# Changing an antibody Fv against a HicB family antitoxin

The target, a type II toxin-antitoxin system HicB family antitoxin from Hyphomicrobiales: MSDWTYGIAIGREGLDYVVSVRDLPEVVTSGSNLQEALDLAADAIEVAVAGRMDDDMALPRPSPLQEGEHAILLSAPIAAKASVYSAWKTAGLTKTELARRLNRNEAEIRRLLNPRHGTKLDQLDEAARALGGRLSVTFEEQ

The starting antibody Fv: VH: QVQLVQSGAEVKKPGASVKVSCKASGYTFTNYPIHWVRQAPGQGLEWMGYIVPKAGLTKYNEKFKGKATMTSDTSASTAYMELSSLRSDDTAVYYCARSHEGNYYGLAYWGQGTTVTVSS VL: DIVMTQSPSTLSASVGDRVTITCKASQSIKKRLAWYQQKPGKAPKLLISDASTLQSGVPSRFSGSGSGTEFTLTISSLQPDDFATYFCQQVYGSRWTFGQGTKLEIK

A model of the two together, with the target as the first chain:
């Protein structure tokens, strides 16, 4: 299921297209035209999601889109990381406890939960299963 | 025109606190974060963090967690930065700044700076 | 945090010289880099955003280049007004960081 889709509100400030994201209030960016604002918003959302993970913060799923919002989906690598991270936060486990479940050391868990570290998809899927979930993948035609 | 006007210079004793203000004008205050930047005498720039006035959301450089507290008053279009438990090495110029118009990823507008001097 | 390392720390040059200041990031920051000029007693002035985009009112002798981890600021023909301290800043991560600065002095 694609549950990492953020709703984007676009306003105007003079000639600027100003972005706000209800579920990530730290995302405040703008562009000189609509497409630029949306492109910058996509990048800023990924930075904000990664930043919450870096700071050990809660990362709740995006709220349903509201009328008039633009939809921006996290890229697949970040969405997979966010899914595992969010499940781990909900489980309330320490990194050591997750490491034990996966028969890995804590350093491997730090890398797995690190948004900037390339983690193979099978490792993320294994972690999801250890957390009582599963990763699913869909292809959405545009 | 976008302007950021900061409160005046402060002289404080060790252990005191200080609250620097940054009044914004020329734009919608809640549309942009306010960043704080420190510069100790003869030193480089240090990013301290930002506040998003719309939500009161803050992000701090780890070095300043527990030292700095950033707040805002949206009705007054004013951001604040409070420094607690002042020490002599907190002596610096403190700037507020706002991101670039049309490009979020640069600090295009700066306050004039507030000199905080901590001495016995 | 993403560490930004500038070189050189101090640069002595004459009017008319071509100068280059480099900035290296500890990890890829794509093009999310800004350059600032600061004169004594003044707030920094934004020169370049997105590694290479010149800000309004900045003379064309200034240029920026690079992506990923290495970036340069070039002044093609140094003018008297250009003697200042220059800072790079990454604006890629959720926590921003400045380089330590490069002081450009008249020879």
């Amino acid at each position: 299921m694609s549950d990492w889709t953020y709703g984007i509100a676009i306003g105007r400030e003079g000639l600027d297209y100003v972005v706000s994201v209800r579920d990530l209030p730290e995302v405040v960016t703008s562009g000189s035209n609509l497409q630029e604002a949306l492109d910058l918003a996509a990048d800023a959302i990924e930075v904000a999601v990664a930043g919450r993970m870096d700071d050990d913060m809660a990362l709740p799923r995006p709220s349903p889109l509201q009328e008039g919002e633009h939809a921006i989906l996290l890229s697949a690598p970040i969405a997979a990381k966010a899914s595992v991270y969010s499940a781990w936060k909900t489980a309330g486990l320490t990194k050591t406890e997750l490491a034990r479940r996966l028969n890995r050391n804590e350093a491997e868990i730090r890398r797995l939960l690190n948004p900037r570290h390339g983690t193979k998809l099978d490792q993320l899927d294994e972690a999801a299963r250890a957390l009582g979930g599963r990763l699913s993948v869909t292809f959405e035609e545009q | 025109q976008v302007q950021l006007v900061q409160s005046g210079a402060e002289v404080k004793k060790p252990g005191a606190s200080v609250k620097v203000s940054c009044k914004a004008s020329g734009y919608t205050f809640t549309n942009y974060p306010i960043h704080w930047v420190r510069q100790a005498p003869g030193q480089g720039l240090e990013w301290m963090g930002y506040i998003v006035p719309k939500a009161g959301l803050t992000k701090y450089n780890e070095k300043f967690k527990g030292k700095a507290t950033m707040t805002s008053d949206t009705s007054a279009s004013t951001a604040y930065m409070e420094l607690s438990s002042l020490r002599s090495d907190d002596t610096a110029v403190y700037y507020c700044a706002r991101s670039h118009e049309g490009n979020y990823y640069g600090l295009a507008y700066w306050g004039q700076g507030t000199t905080v001097t901590v001495s016995s | 945090d993403i560490v930004m390392t500038q070189s050189p720390s101090t640069l002595s040059a004459s009017v008319g010289d071509r100068v280059t200041i480099t900035c290296k990031a500890s990890q890829s920051i794509k093009k999310r880099l800004a350059w600032y000029q600061q004169k004594p007693g003044k707030a920094p002035k934004l020169l370049i955003s997105d590694a290479s985009t010149l800000q309004s009112g900045v003379p064309s002798r200034f240029s920026g280049s690079g992506s990923g981890t290495e970036f340069t600021l070039t002044i093609s023909s140094l003018q008297p007004d250009d003697f200042a301290t220059y800072f790079c800043q990454q604006v890629y991560g959720s926590r921003w960081t400045f380089g330590q600065g490069t002081k450009l002095e008249i020879k």

Binder residues are marked HC (heavy chain) or LC (light chain), and unmarked residues belong to the target. Numbering runs sequentially along each chain. All structures and binding effects here come from computation, not measurement.

The site spans strands bearing Glu13, Asp16, Val18, Thr29 and Ser30, a loop from Pro25 to Val28, and a helical surface from Leu40 to Asp55. It mixes acidic groups with nonpolar patches. Initially, the HC touches all three regions, while the LC forms salt bridges to Asp43 and Asp55. Each variant is compared with the template, the best design so far.

## LC V91W

Is binding better after LC V91W, or not? It is predicted to be far worse.

LC Val91, in CDR-L3, has no steady target contact, and with tryptophan the complex cannot be modelled reliably. Contacts do not explain this, though the bulky ring may disturb the antibody's own loop packing.

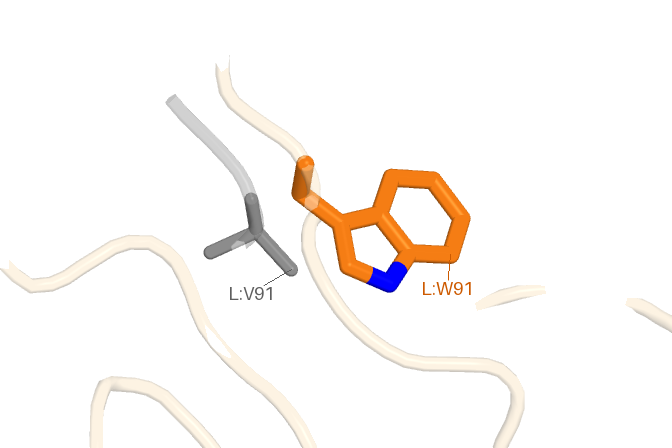
LC V91W, with the old side chain gray and the new one orange; target residues, blue in close-ups, are too distant to appear. These views use one predicted model apiece and draw its polar contacts as dashes; the discussion ignores those that don't recur across predictions.

## HC Y32H

Does binding rise after HC Y32H? No, predicted binding stays about flat, so the template stands.

In CDR-H1, tyrosine rests against Glu13 and hydrogen-bonds to Asp16, whereas histidine only grazes Val28. HC Thr28 also loses its bonds to Glu13. New contacts, from HC Val52 to Pro25 and Glu26 and from HC Lys59 to the Gly51 backbone, may compensate.

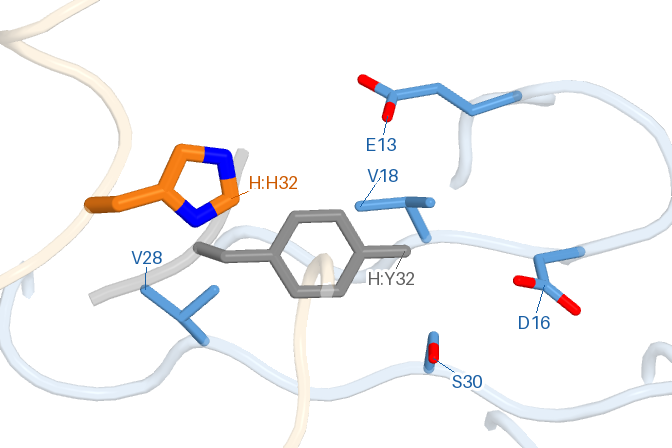
HC Y32H with target Glu13, Asp16, Val18, Val28 and Ser30.

## HC A55S/L57I/N103S

What happens to binding with HC A55S/L57I/N103S? Predicted binding increases, and this variant becomes the template.

In CDR-H2, HC Ser55 touches Pro25 more lightly than alanine does, and HC Ile57 keeps leucine's packing against Pro25 and Glu26. In CDR-H3, serine, like asparagine, merely brushes Ser30. These contacts neither explain the gain nor single out one change.

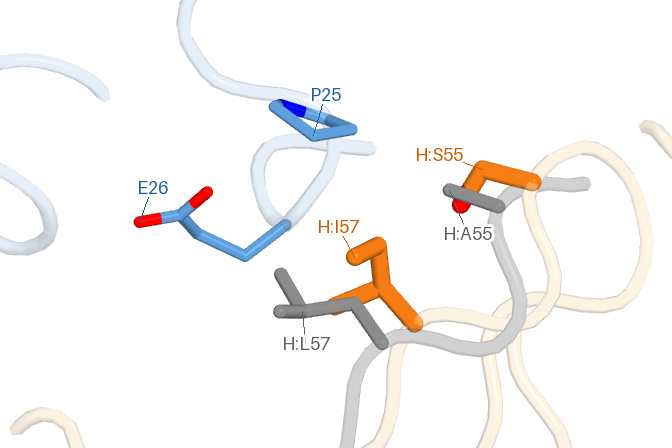
HC A55S/L57I with target Pro25 and Glu26.

## LC R95P

How does LC R95P affect affinity? Computed affinity decreases sharply.

LC Arg95, in CDR-L3, forms a salt bridge with Asp55. Proline removes the charge and constrains the backbone, and either effect could explain why no dependable binding arrangement emerges.

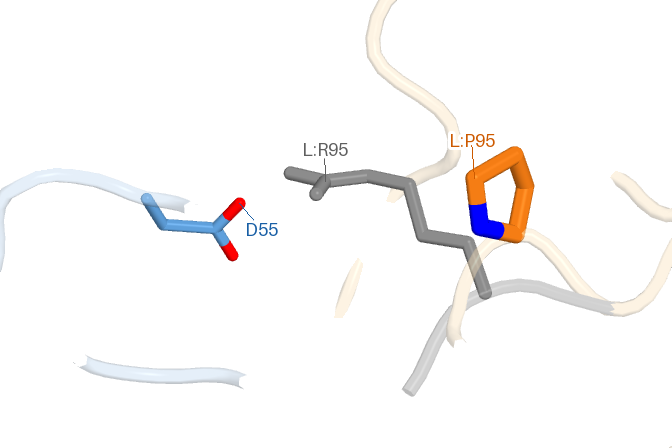
LC R95P, overlaid on the template's pose, with target Asp55.

## HC I57L

Does HC I57L reduce binding? Yes, it reduces predicted binding, so isoleucine stays.

Leucine retains the Glu26 contact but loses Pro25. CDR-H3 also loses contacts with Asp16 and Thr29. This reversal suggests that isoleucine contributes to the earlier gain, perhaps because branching nearer the backbone fits the target loop better.

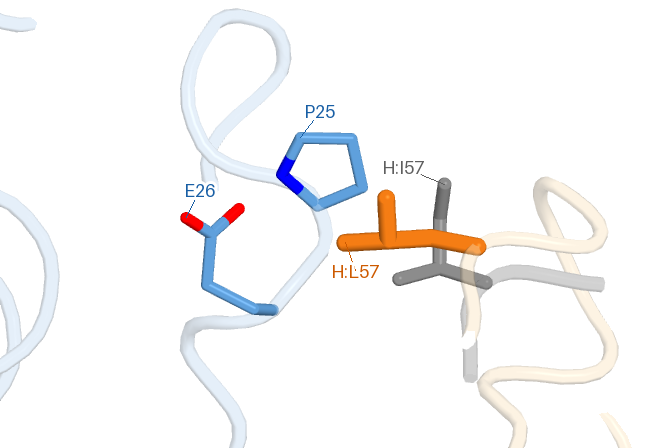
HC I57L with target Pro25 and Glu26.

## HC P33V

Which binds more strongly, HC P33V or the template? The variant is predicted to be stronger and becomes the template.

Both side chains lie against Val28 from CDR-H1. Elsewhere, CDR-H3 loses contacts with Asp16 and Thr29, and HC Glu101 approaches the like-charged Asp16. The contacts therefore do not account for the improvement. Replacing proline may let the loop settle more comfortably.

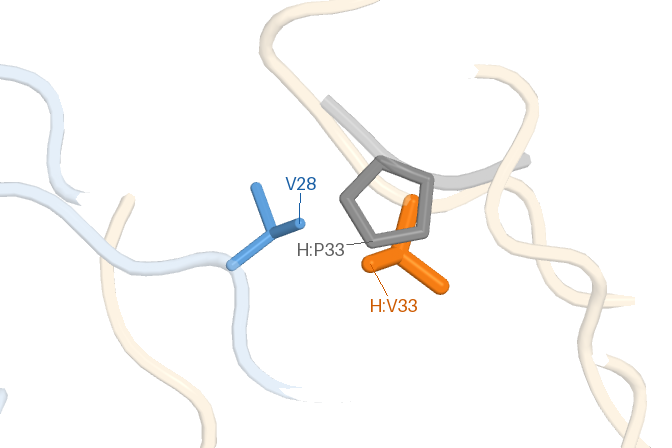
HC P33V with target Val28.

## HC S103Q

Is binding better after HC S103Q, or not? Better, according to the prediction, and the change is carried forward.

In this template, serine only skims Thr29 and Ala44. Glutamine hydrogen-bonds to the backbone of Glu26 and Val28, nestles against Val27 and Val28, and bonds to Thr29 through its own backbone. Its longer reach probably brings an amide to backbone groups that serine and asparagine miss.

Meanwhile, HC Lys54 and HC Ser55 gain packing against the same loop, and HC Tyr32 trades Glu13 and Asp16 for Ser30.

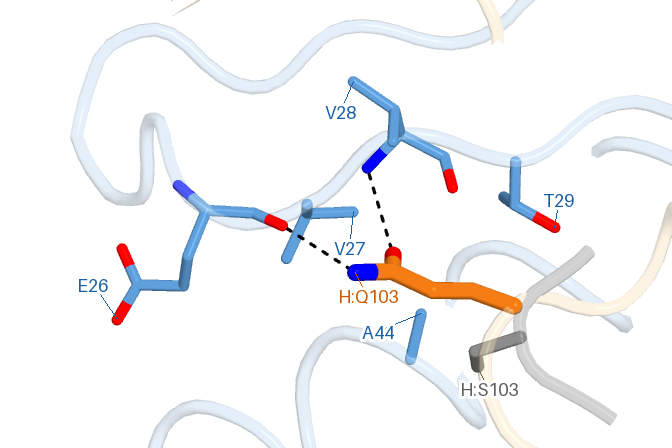
HC S103Q with target Glu26, Val27, Val28, Thr29 and Ala44.

## HC N31I and LC R32L/S94H

Does binding rise after HC N31I together with LC R32L/S94H? No, predicted binding falls steeply.

In the template, HC Asn31 hydrogen-bonds to Glu13 and contacts Val18, LC Arg32 in CDR-L1 pairs with Asp43, and LC Ser94 grazes Val47 and Gly51. The variant cannot be placed with confidence. Giving acidic residues nonpolar partners is a plausible cause, but no single change can be blamed.

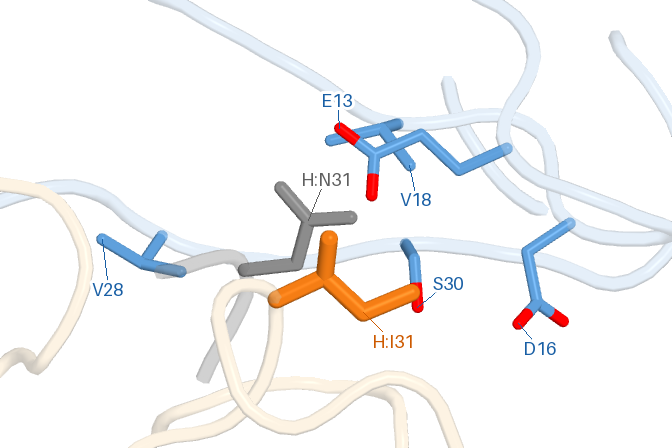
HC N31I with target Glu13, Asp16, Val18, Val28 and Ser30.

## HC Y104S/Y105D and LC G93K

What happens if HC Y104S/Y105D and LC G93K are introduced? Modelled binding decreases greatly.

HC Tyr104 covers Ala44 and Val47, HC Tyr105 meets Leu40, and LC Gly93 lightly touches Val47 and Arg116. The variant yields no trustworthy complex. It may suffer from losing aromatic packing, adding an acid near an acidic surface, or placing lysine near Arg116.

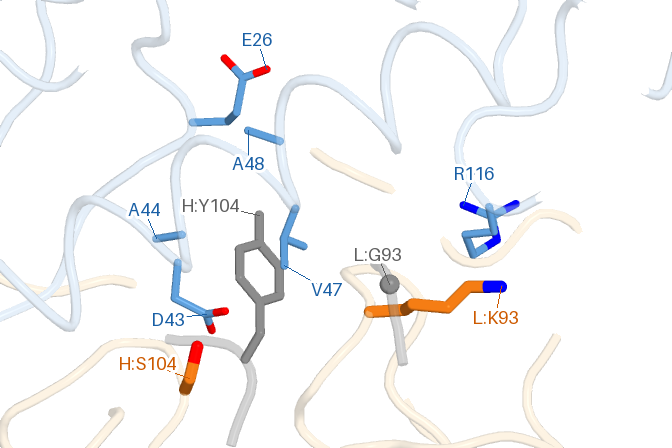
HC Y104S and LC G93K with target Glu26, Asp43, Ala44, Val47, Ala48 and Arg116.

## LC R95P on the current template

What does LC R95P do to affinity now? Predicted affinity again drops sharply.

The arginine that pairs with Asp55 is gone, and the binding geometry is again uncertain. The intervening HC changes apparently cannot compensate.

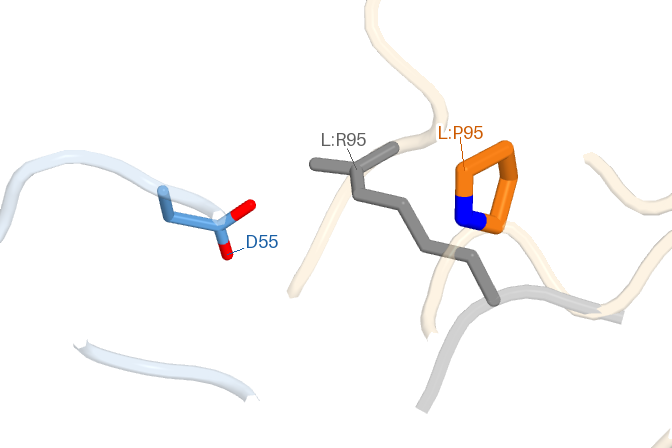
LC R95P with target Asp55.

## HC S55A

Does HC S55A reduce binding? No, computed binding roughly holds, and the template keeps serine.

Alanine preserves the packing against Pro25 but cannot make serine's hydrogen bond to that residue's backbone. HC Gln103 also loses its bond to Thr29. Neither bond seems essential here.

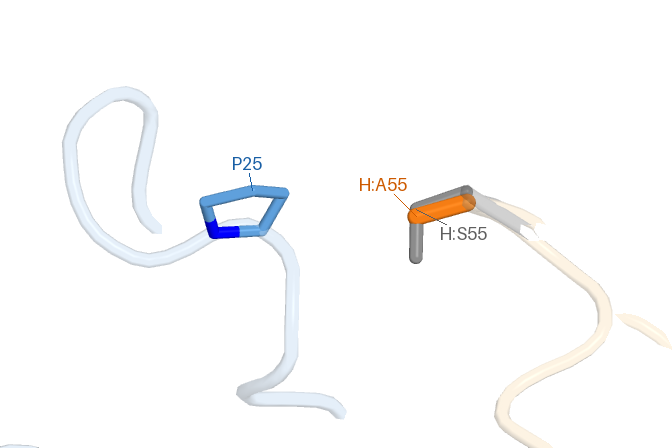
HC S55A with target Pro25.

## HC V52Y

Which binds more strongly, HC V52Y or the template? The template, by a wide predicted margin.

Valine, in CDR-H2, fits against Glu26 and Val28, while tyrosine meets Pro25 and Val28. HC Lys54 loses Val28, HC Ser55 loses its hydrogen bond to Pro25, and HC Tyr32 returns from Ser30 to Glu13 and Asp16. The larger ring probably displaces its neighbours from the target loop.

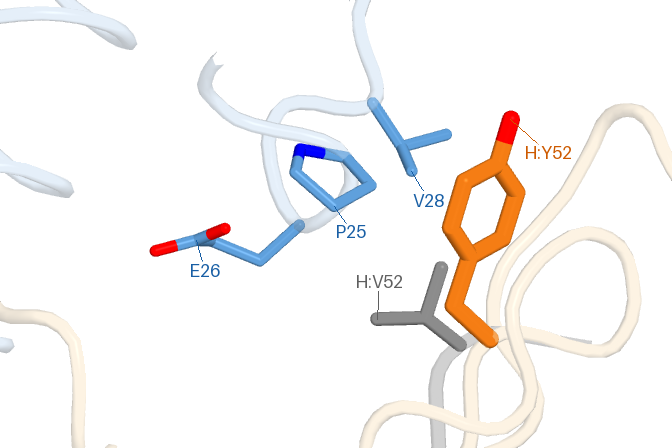
HC V52Y with target Pro25, Glu26 and Val28.

## HC K59V

Is binding better after HC K59V, or not? It is predicted to be worse.

This CDR-H2 lysine forms a salt bridge with Asp55. Short, uncharged valine makes no lasting target contact, so the missing charge pair is the likely cause.

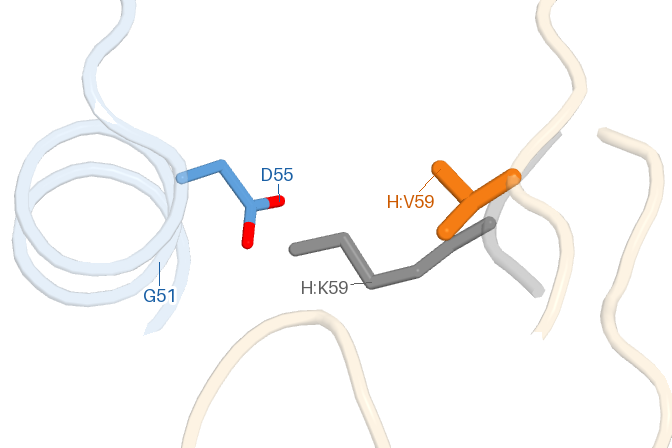
HC K59V with target Gly51 and Asp55.

## HC G102D/Y104F/Y105D

Does binding rise after HC G102D/Y104F/Y105D? No, computed binding falls a long way.

In the template's CDR-H3, HC Gly102 brushes Thr29 and Leu40, and the tyrosines cover Leu40, Ala44 and Val47. The variant has no reliable bound structure. Phenylalanine keeps a ring, but the added aspartates probably suit this nonpolar patch near Asp43 poorly. Their separate effects are unknown.

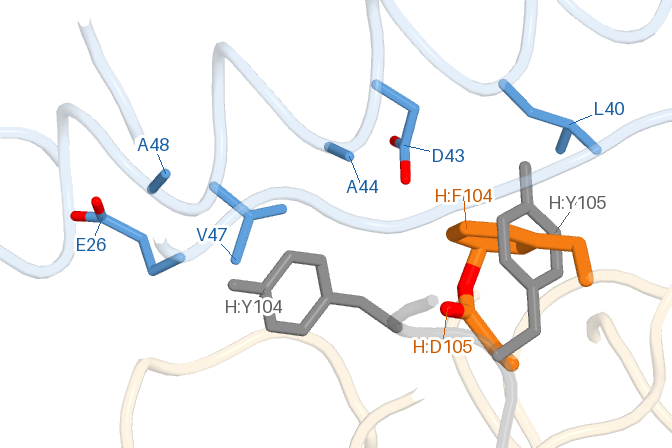
HC Y104F/Y105D, overlaid on the template's pose, with target Glu26, Leu40, Asp43, Ala44, Val47 and Ala48.

## HC Q103L

What happens to binding with HC Q103L? Predicted binding decreases greatly, so glutamine stays.

Leucine keeps the backbone bond to Thr29 and lies against Thr29 and Ala44, but loses glutamine's bonds and packing along Glu26 to Val28. CDR-H2 also loses contacts with that loop. Together with the serine comparison, this suggests that the position needs both reach and a polar tip.

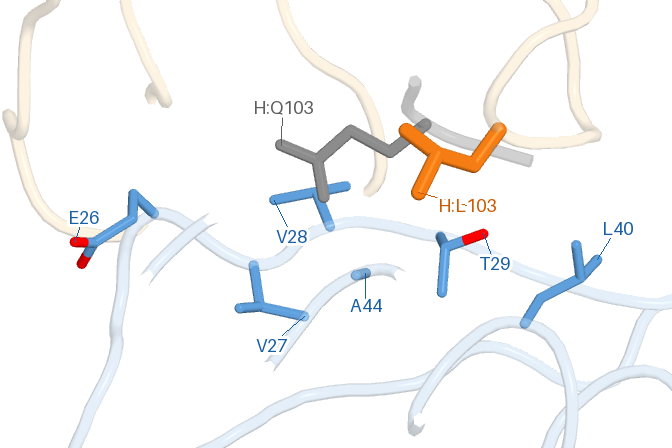
HC Q103L with target Glu26, Val27, Val28, Thr29, Leu40 and Ala44.

## The resulting design and what the target favors

The best design carries HC P33V/A55S/L57I/N103Q and is predicted to bind far better than the start, with a confidently modelled interface: VH: QVQLVQSGAEVKKPGASVKVSCKASGYTFTNYVIHWVRQAPGQGLEWMGYIVPKSGITKYNEKFKGKATMTSDTSASTAYMELSSLRSDDTAVYYCARSHEGQYYGLAYWGQGTTVTVSS VL: DIVMTQSPSTLSASVGDRVTITCKASQSIKKRLAWYQQKPGKAPKLLISDASTLQSGVPSRFSGSGSGTEFTLTISSLQPDDFATYFCQQVYGSRWTFGQGTKLEIK

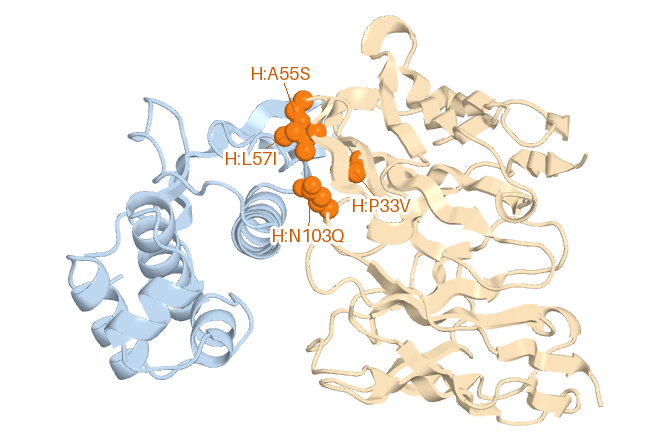
The final complex, with the target pale blue, the binder pale orange and side chains that differ from the start as orange spheres.

At the Pro25 to Val28 loop, the predictions favor glutamine at HC 103 to reach the target backbone, supported by compact, branched side chains: valine at HC 33 and HC 52, and isoleucine at HC 57. HC 55 accepts serine or alanine.

Along the helical surface, they favor keeping positive HC Lys59 and LC Arg95 opposite Asp55. They also support LC Arg32 at Asp43, aromatic HC Tyr104 and HC Tyr105 over the nonpolar patch, and polar HC Asn31 at Glu13 on the strands, although that evidence comes only from combined changes.

They disfavor bulky rings at HC 52 and LC 91, proline at LC 95, leucine at HC 103 and, more tentatively, extra acidic side chains in CDR-H3.